# Reshaping a nanobody against a nuclear transport factor 2 family protein

An arginine on a helix of the target, a nuclear transport factor 2 family protein, lay at the centre of this site, where several residues of a nanobody's third binding loop (CDR3) met it. Every structure and every effect on binding described here was computed, and none was measured.

Target sequence: MYSLILLTIVDNEQCHEHKKRNPTQHIVNINIQSMNEISLNSENYIKIENVIRRYLDILYKGDIDLIEKVFLKEATVNSVTDGKIISIDMVGFRERIATRSSPESSGEKRDDKIIMIDISSPTTAMARVECMILKNHYTDYLSLIKVNEKWGIISKVFHMNPET

Starting nanobody sequence: QVQLQESGGGLVQAGGSLRLSCKASGIFLSDYGPTWYRQAPGKERELVALIRDDGSSETVDSVKGRFTISRDNVQNTVYLEMNNLKPEDTAVYYCNALHLFNLGKYWGQGTQVTVSS

Predicted complex (target, then binder):
């Protein structure tokens, strides 16, 4: 008897809503928005990771045919070399890959990893990667943008660690 | 100061031979991938030959079997041996050096090759 009356009262309270805006409704809306953002970031993360994995294949395999699939044609590659800022375009980058032996052809063990992917918007991201190329250690900062539903690298800035 | 100096160009009759040299100073060519380019009048600069750090080499199809690239790291020099020259080989030939590990890149001033028919 008492339990049935309590259940009825609790049911009415659970069916209630605060007709005014209340903290509970605000919290639920925030959680739904956060879950949607996580889902979108997961899809973009997978796509960006695939672009970066193909980028690493360019470096390890010397696969110059992948360059156009990974980089935007407007992209640049940048570093400090001998105390000077040097920037090359995709023609220069292709030339550089083609004129050296590849780590794969030299029998070098593949050693690369993605350290971080940071997605700031539906169209903008960056990644940090590390790799061994011809026995030297590289840290790459990659900037990525999405154009026409396709992610591509727009900028590479890197450092070569001479200790390796 | 880094410098790439080409030499060995000139006027030669069709069917003749020339040997181009590119001597580097201020860098060690062993840290670079040297490449020969050429530019004919009114045309874009084009790759002719490259030699990699492992000693493998490539030539563009139009000169395959006629041109050979080689290097001498002791003399800090890269060579282009050109045989059976044709009038279409007439161009300014440029030496180029790309650093193997970073973005360093250098060009020579070029040397004229003229093949008379």
């Amino acid at each position: 008897m008492y339990s049935l009356i309590l259940l009825t009262i609790v049911d009415n309270e659970q069916c209630h809503e605060h007709k005014k805006r209340n903290p509970t409704q605000h919290i639920v809306n925030i959680n739904i928005q956060s879950m949607n953002e996580i889902s979108l970031n997961s899809e973009n993360y997978i796509k960006i990771e695939n672009v970066i994995r193909r980028y690493l294949d360019i470096l390890y395999k010397g696969d110059i045919d992948l360059i156009e699939k990974v980089f935007l044609k407007e992209a640049t590659v940048n570093s400090v070399t001998d105390g000077k800022i040097i920037s090359i375009d995709m023609v220069g980058f292709r030339e550089r890959i083609a004129t050296r032996s590849s780590p794969e052809s030299s029998g070098e063990k593949r050693d690369d990893k993605i350290i971080m992917i940071d997605i700031s918007s539906p169209t903008t991201a960056m990644a940090r990667v590390e790799c061994m190329i011809l026995k030297n250690h590289y840290t790459d900062y990659l900037s990525l943008i999405k154009v026409n539903e396709k992610w591509g690298i727009i900028s590479k800035v890197f450092h070569m660690n001479p200790e390796t | 100061q880094v410098q790439l100096q080409e030499s060995g160009g000139g006027l030669v009759q069709a069917g003749g031979s020339l040997r181009l040299s590119c001597k580097a100073s201020g860098i060690f060519l062993s840290d670079y991938g040297p490449t020969w380019y050429r530019q004919a009048p009114g045309k874009e600069r084009e790759l002719v030959a490259l030699i990699r750090d492992d000693g493998s080499s490539e030539t563009v199809d139009s000169v395959k079997g006629r041109f050979t690239i080689s290097r001498d790291n002791v003399q800090n020099t890269v060579y282009l041996e050109m045989n059976n020259l044709k009038p279409e080989d007439t161009a300014v030939y440029y030496c180029n050096a790309l650093h193997l590990f970073n973005l360093g890149k250098y060009w020579g001033q070029g040397t004229q090759v003229t093949v008379s028919s």

Numbering runs sequentially along each chain and follows no antibody scheme. The arginine was the target's Arg96, on a helix that also presented Glu95, Ala98 and Thr99 and led into a loop bearing Arg100 and Ser101. Nearby strands supplied a largely hydrophobic surface. Each design was made from the best one so far, called the working design, and compared with it. Replaced residues always belong to the nanobody.

## Asp54 to Tyr and Leu98 to Tyr

Asp54, in CDR2, rested against the target's Ser101, while Leu98, in CDR3, lay on the target's Glu95, Arg96 and Thr99. Both became tyrosine. What followed for predicted binding was severe impairment, with no reliable placement on the target. A rigid ring may have crowded the helix at position 98, but either replacement could have been responsible.

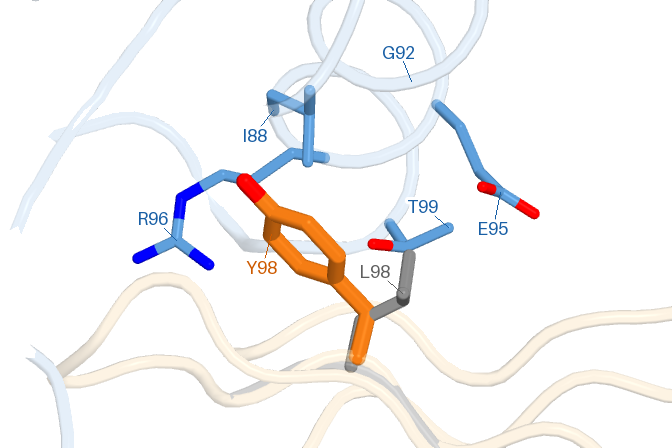
Leu98 to Tyr is overlaid on the earlier pose near Glu95, Arg96 and Thr99, with the old side chain gray, the new one orange and target residues blue. Here and below, any dashes link polar atoms that lie close in one sampled model; some don't hold up in repeat predictions, and the text doesn't count them.

## Gly33 to Leu, Arg52 to Tyr and Asn102 to Ala

Gly33, in CDR1, grazed the target's Thr99. Arg52, in CDR2, hydrogen-bonded to the backbone of the target's Ala98 and leaned on its Thr99 and Arg100. Asn102, in CDR3, touched the target's Thr81 and made a backbone hydrogen bond to Arg96. This variant's predicted binding was far weaker than the working design's. Its position was uncertain, and lost arginine contacts were one possible cause among several.

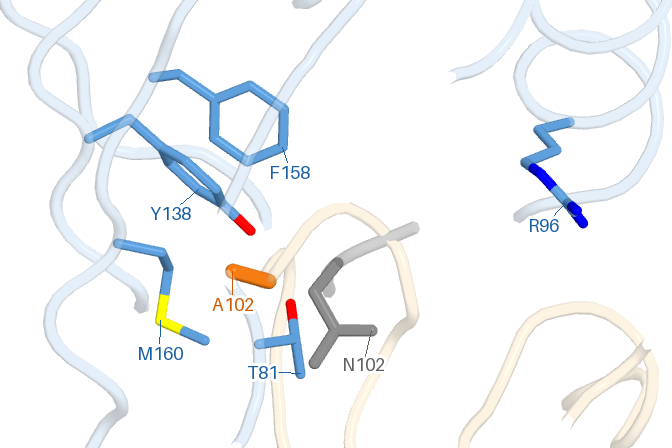
Asn102 to Ala is shown with the target's Thr81, Arg96 and Tyr138.

## Phe101 to Met, Asn102 to Val and Leu103 to Gln

In CDR3, Phe101 touched the target's Leu134 and made backbone hydrogen bonds to Arg96 and Tyr138. Asn102 met the target's Thr81 and Arg96, and Leu103 nestled among its Val77, Asn78, Ser79, Ile86, Ile88, Arg96 and Phe158. The variant behaved in the model as a badly compromised binder, without a dependable pose. Burying glutamine's polar amide among greasy side chains was plausibly costly, although it was not tested alone.

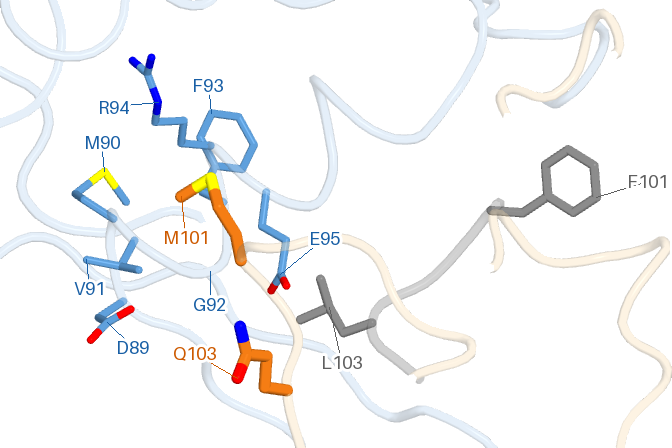
Leu103 to Gln and Phe101 to Met are overlaid on the earlier pose, with target residues Asp89 through Glu95.

## Arg52 to Ser

This single replacement shortened the CDR2 side chain that spanned the target's Ala98, Thr99 and Arg100. Against the working design, the predicted advantage went heavily to the working design, and the variant could not be placed with confidence. Serine was probably too short either to reach the Ala98 backbone or to cover the neighbouring residues.

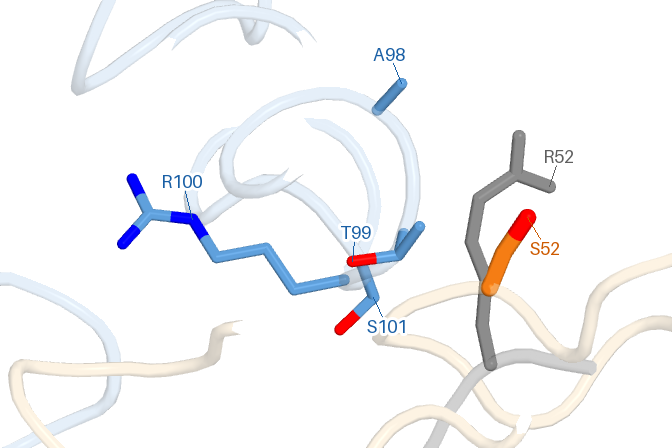
Arg52 to Ser is overlaid on the earlier pose beside the target's Ala98, Thr99, Arg100 and Ser101.

## Leu50 to Val, Leu100 to Asn and Tyr106 to Thr

Leu50, in CDR2, sat against the target's Thr99, and Leu100, in CDR3, against the target's Arg100. Tyr106, also in CDR3, had no persistent contact. The computed consequence was a large loss of binding, and no trustworthy complex emerged. Both leucine replacements removed nonpolar surface, which may have loosened the fit, though an indirect effect of losing Tyr106 remained possible.

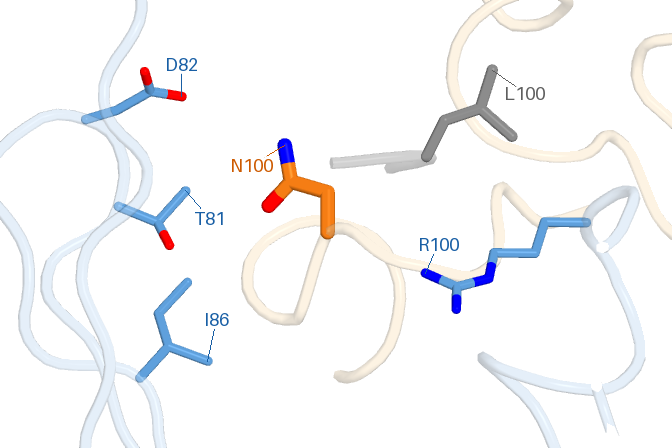
Leu100 to Asn is overlaid on the earlier pose with the target's Thr81, Ile86 and Arg100.

## Phe101 to Trp

Phe101 touched the target's Leu134 while its backbone bonded to Arg96 and Tyr138. With tryptophan there, modelled binding was weaker than that of the working design. Both backbone bonds survived, but the side chain now lay against the target's Asn136 and Met160 instead of Leu134. The double ring may have been too broad to sit comfortably, although the contacts alone did not explain the loss.

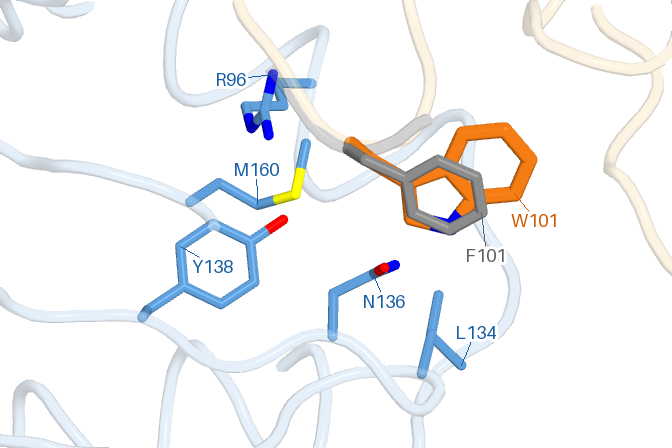
Phe101 to Trp is shown among the target's Arg96, Leu134, Asn136, Tyr138 and Met160.

## Ile51 to Asn and Arg52 to Ala

Ile51, in CDR2, only brushed the target's Thr99, whereas Arg52 engaged its Ala98, Thr99 and Arg100. The variant was predicted to be a much poorer binder and had no well-defined pose. As with serine, removing the long arginine side chain offered a sufficient explanation, so little could be learned about position 51.

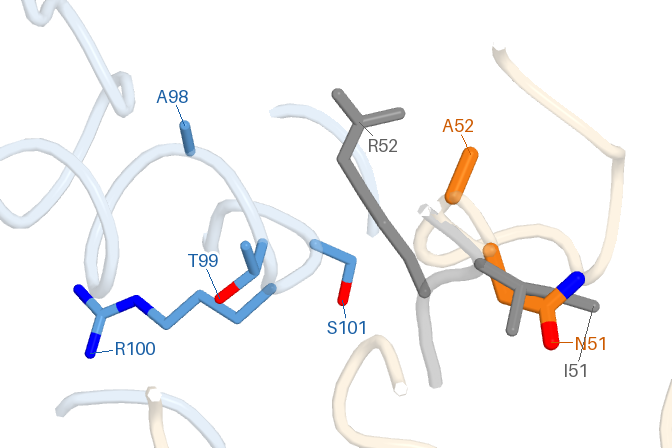
Arg52 to Ala and Ile51 to Asn are overlaid on the earlier pose near the target's Ala98, Thr99 and Arg100.

## Thr35 to Leu, Leu100 to Glu and Tyr106 to Arg

Thr35, in CDR1, made marginal contact with the target's Thr99, Leu100 lay along the target's Arg100, and Tyr106 had no lasting partner. The computed comparison strongly favored the working design, leaving the variant's placement unresolved. Glutamate might have paired with the target's arginine, but charging a nonpolar contact carries a cost in stripping away water. The other replacements could equally have done the damage.

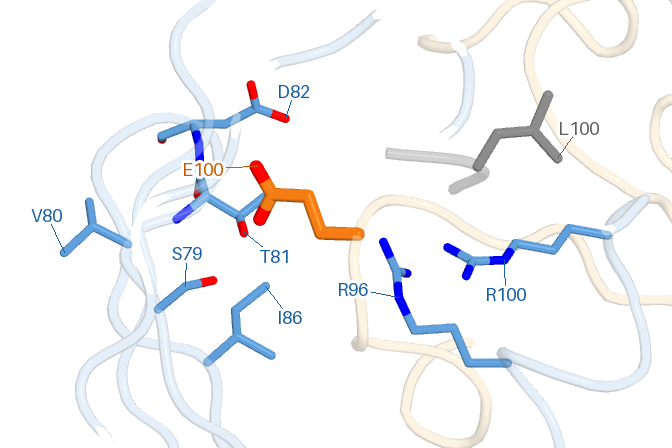
Leu100 to Glu is overlaid on the earlier pose with the target's Asp82, Arg96 and Arg100.

## Leu50 to Arg, Leu103 to Met and Tyr106 to Trp

Leu50 touched the target's Thr99, Leu103 occupied the hollow around the target's Ile86, Ile88 and Phe158, and Tyr106 held no regular contact. Predicted binding was sharply impaired, and the model found no convincing arrangement. Methionine preserved hydrophobic character, so the new charge at position 50 was a reasonable suspect, though an unproven one.

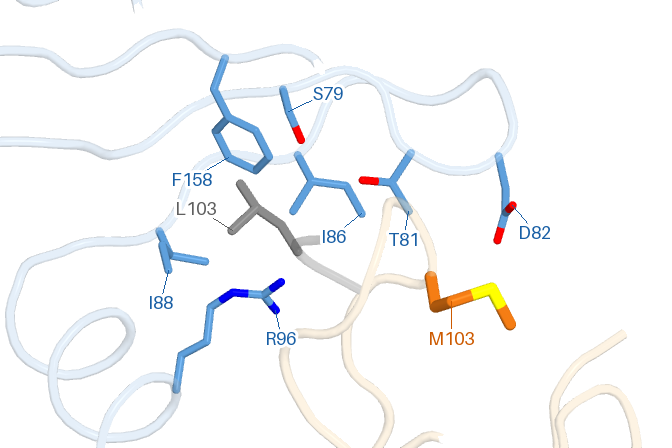
Leu103 to Met is overlaid on the earlier pose among the target's Ile86, Ile88, Arg96 and Phe158.

## Lys105 to Glu

Lys105, in CDR3, formed a salt bridge with the target's Glu95. The glutamate variant's expected binding fell far below that of the working design, with no credible pose. Reversing the charge presumably turned attraction into repulsion, and here no other replacement shared the blame.

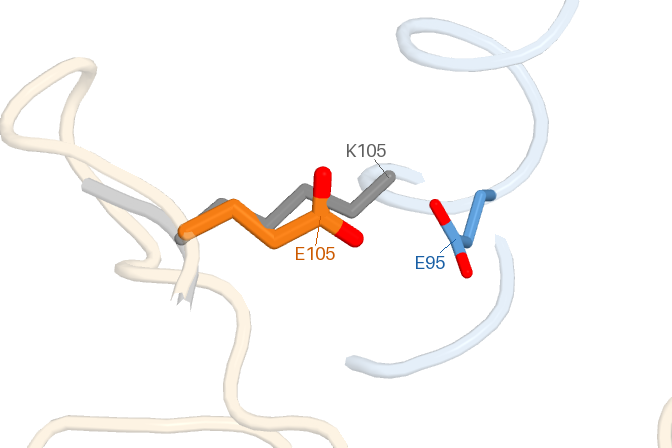
Lys105 to Glu is overlaid on the earlier pose opposite the target's Glu95.

## Gly104 to Leu

Gly104, in CDR3, only skimmed the target's Thr81, Ile86 and Arg96. The leucine variant behaved as an improved binder in the prediction and became the working design. Leu104 settled against the target's Thr81 and made a backbone hydrogen bond to Arg96. It probably filled space that glycine had left empty, and it may also have made the loop less flexible.

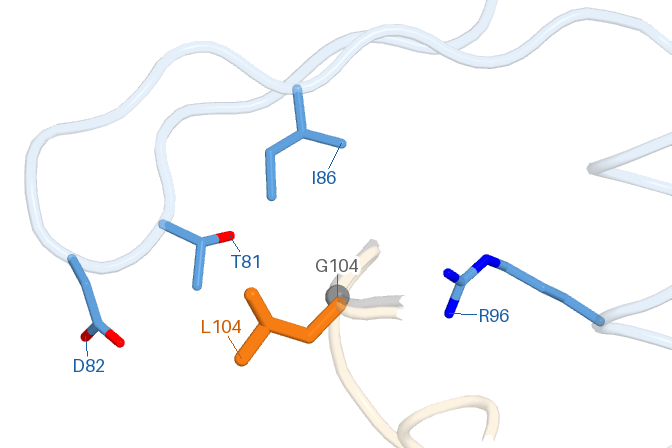
Gly104 to Leu is shown beside the target's Thr81, Asp82, Ile86 and Arg96.

## Asp54 to Asn and Lys105 to Asn

Asp54 touched the target's Ser101, and Lys105 paired with the target's Glu95. Both became a neutral amide. The working design held a large predicted advantage, and the variant's pose was doubtful. Asparagine could not sustain the salt bridge, which suggested that merely avoiding repulsion was insufficient, although position 54 may have contributed.

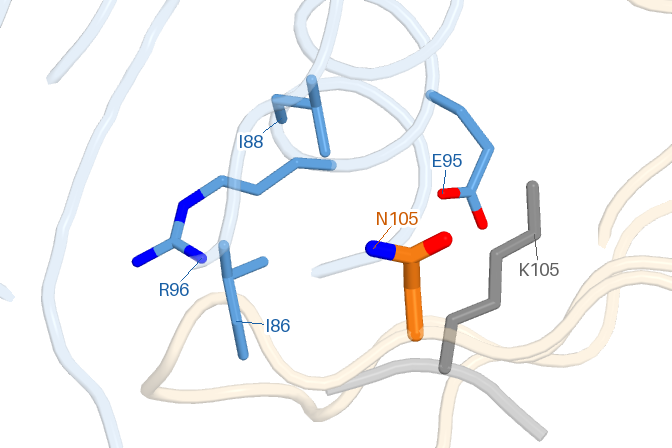
Lys105 to Asn is shown with the target's Ile88, Glu95 and Arg96.

## Leu98 to Ile and Asn102 to Thr

Leu98 lay on the target's Glu95, Arg96 and Thr99, and Asn102 contacted its Thr81 and Arg96. What followed was enhanced binding in the model, and both replacements were carried forward. Ile98 kept the first two partners but lost Thr99, while Thr102 preserved asparagine's contacts.

Backbone hydrogen bonds shifted along CDR3. The nanobody's Leu100 gained one to the target's Arg100 and Phe101 gained one to Arg96, while Leu103 and Leu104 lost theirs to Arg96. Both new side chains branch close to the backbone and may have reseated the loop, but neither could be credited separately.

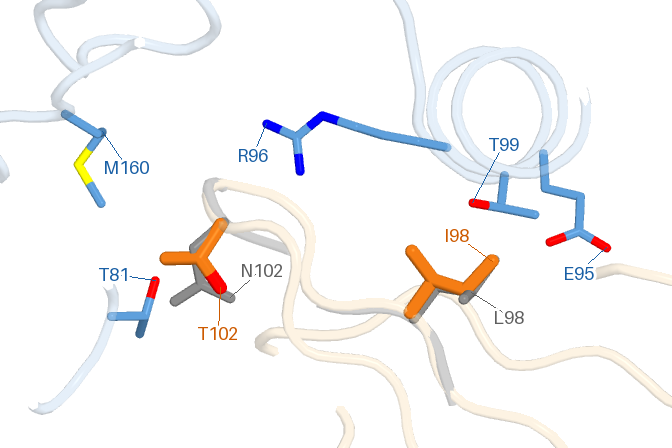
Leu98 to Ile and Asn102 to Thr are shown with the target's Thr81, Glu95, Arg96 and Thr99.

## Pro34 to Leu, Ser57 to Thr and Lys105 to Arg

Pro34, in CDR1, and Ser57, in CDR2, had no consistent target contact, while Lys105 bridged to the target's Glu95. This variant's predicted binding was stronger, so it became the working design. Arg105 retained the salt bridge, Leu34 and Thr57 stayed clear of the target, and Phe101 lost its backbone bond to the target's Arg96. Arginine's broad charged group may have suited the glutamate better, but the contacts did not reveal which replacement helped.

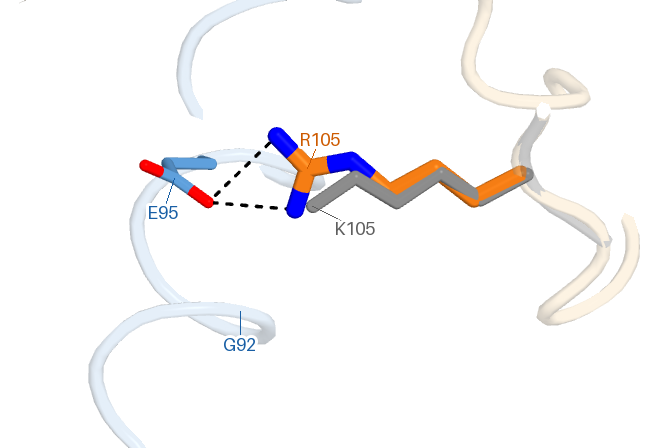
Lys105 to Arg is shown near the target's Gly92 and Glu95.

## Leu50 to Phe

Leu50 by now touched both Ala98 and Thr99 of the target. The phenylalanine variant behaved as a roughly equivalent binder in the calculation, and leucine was retained. The ring met the same two residues, suggesting room for a larger hydrophobic group but little reward for it.

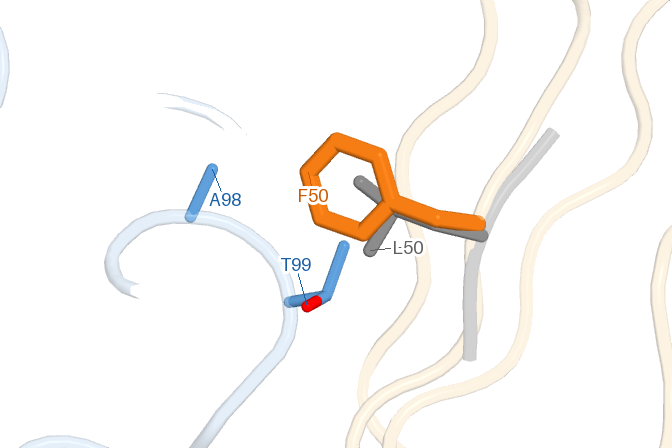
Leu50 to Phe is shown against the target's Ala98 and Thr99.

## Asp54 to Thr, Leu103 to Ile and Arg105 to Asn

Asp54 met the target's Ser101, Leu103 filled the hydrophobic hollow, and Arg105 paired with the target's Glu95. The predicted advantage lay firmly with the working design. Ile103 kept all of leucine's partners, but Thr54 scarcely reached Ser101 and Asn105 had no stable contact. The nanobody's framework Tyr37 gained packing against Glu95, while its Leu100 lost the backbone bond to the target's Arg100. The missing salt bridge seemed the likeliest cause, perhaps compounded by the looser CDR2 contact.

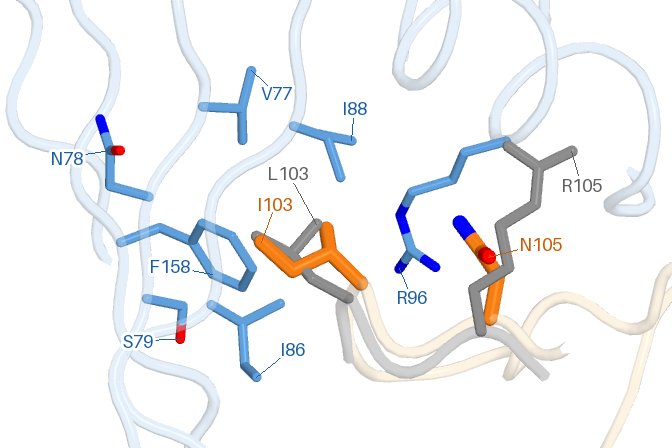
Leu103 to Ile and Arg105 to Asn are shown with the target's Val77, Ile86, Ile88, Arg96 and Phe158.

## Leu50 to Thr, Leu103 to Arg and Arg105 to Gln

Leu50 covered the target's Ala98 and Thr99, Leu103 sat in the hollow beside its Arg96, and Arg105 bridged to its Glu95. Computed binding suffered greatly, and no secure pose was found. Each replacement carried a plausible cost: less nonpolar surface at 50, a buried positive charge near the target's arginine at 103, and no ion pair at 105.

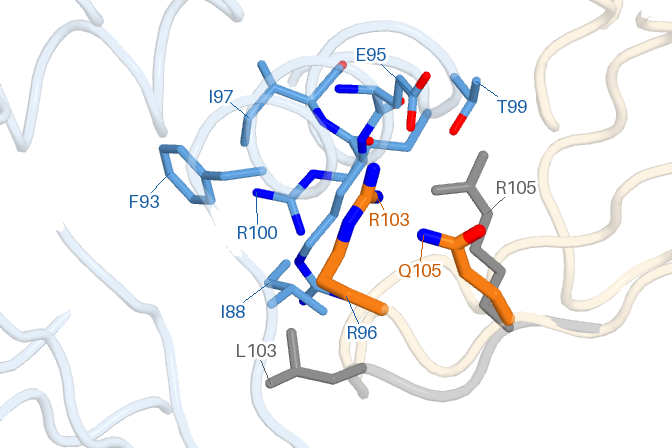
Leu103 to Arg and Arg105 to Gln are overlaid on the earlier pose with the target's Ile88, Glu95 and Arg96.

## Phe101 to Tyr

Phe101 lay against the target's Leu134 and Asn136, with a backbone bond to Tyr138. The tyrosine variant's predicted binding was on par with the working design's, so phenylalanine stayed. Tyr101 kept the Asn136 and Tyr138 contacts but lost Leu134. That contact was apparently dispensable, making bulk the more likely explanation for the earlier tryptophan result.

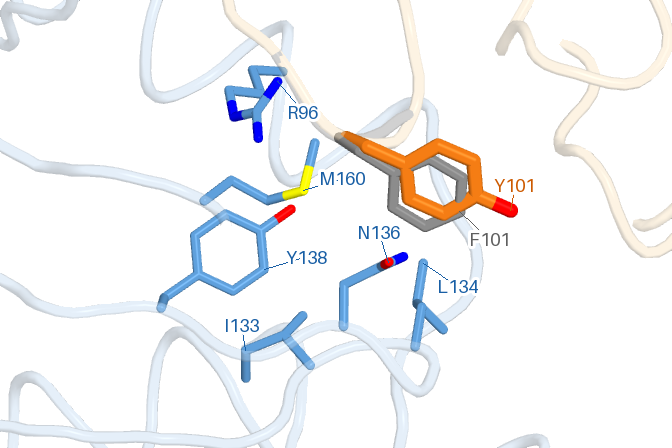
Phe101 to Tyr is shown among the target's Leu134, Asn136 and Tyr138.

## What the predictions favor at this site

The best design carried Pro34 to Leu, Ser57 to Thr, Leu98 to Ile, Asn102 to Thr, Gly104 to Leu and Lys105 to Arg. It had a confidently modelled interface and was predicted to bind far better than the starting nanobody.

Final nanobody sequence: QVQLQESGGGLVQAGGSLRLSCKASGIFLSDYGLTWYRQAPGKERELVALIRDDGSTETVDSVKGRFTISRDNVQNTVYLEMNNLKPEDTAVYYCNAIHLFTLLRYWGQGTQVTVSS

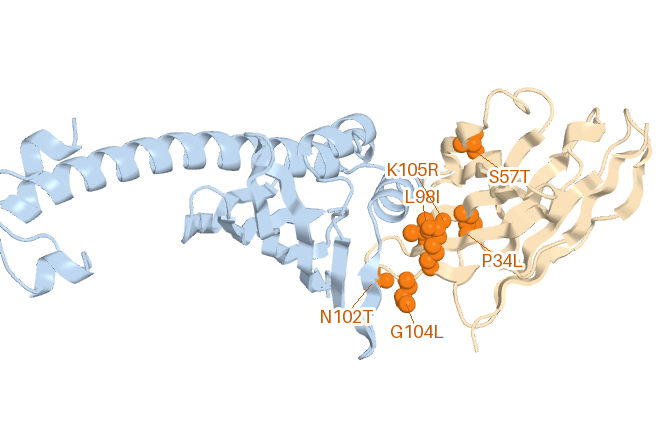
The final complex is shown with the target pale blue, the nanobody pale orange and the side chains that differ from the start as orange spheres.

The predictions favored two polar anchors on the target's helix: the nanobody's Arg52 reaching the Ala98 backbone, and a positive side chain at 105 facing Glu95. Single replacements supported both. The nanobody's Tyr37 and Asp53 also hydrogen-bonded to the target's Glu95 and Ser101, respectively, but were never varied.

Around the target's Arg96, the favored CDR3 offered backbone hydrogen bonds from His99 and Thr102, flanked by aliphatic side chains at 98, 100, 103 and 104. Leu103 filled the hollow, and Leu104, the only gain traced to one replacement, covered the target's Thr81 and Ile86. Position 101 suited a single aromatic ring, and position 50 accepted leucine or phenylalanine.

The clearest things to avoid were shortening Arg52, reversing the charge at 105 and placing tryptophan at 101. Neutral residues at 105, polar ones at 50, 100 or 103, and replacements of Asp54 also accompanied large predicted losses, but only in combinations, so those cautions were less certain.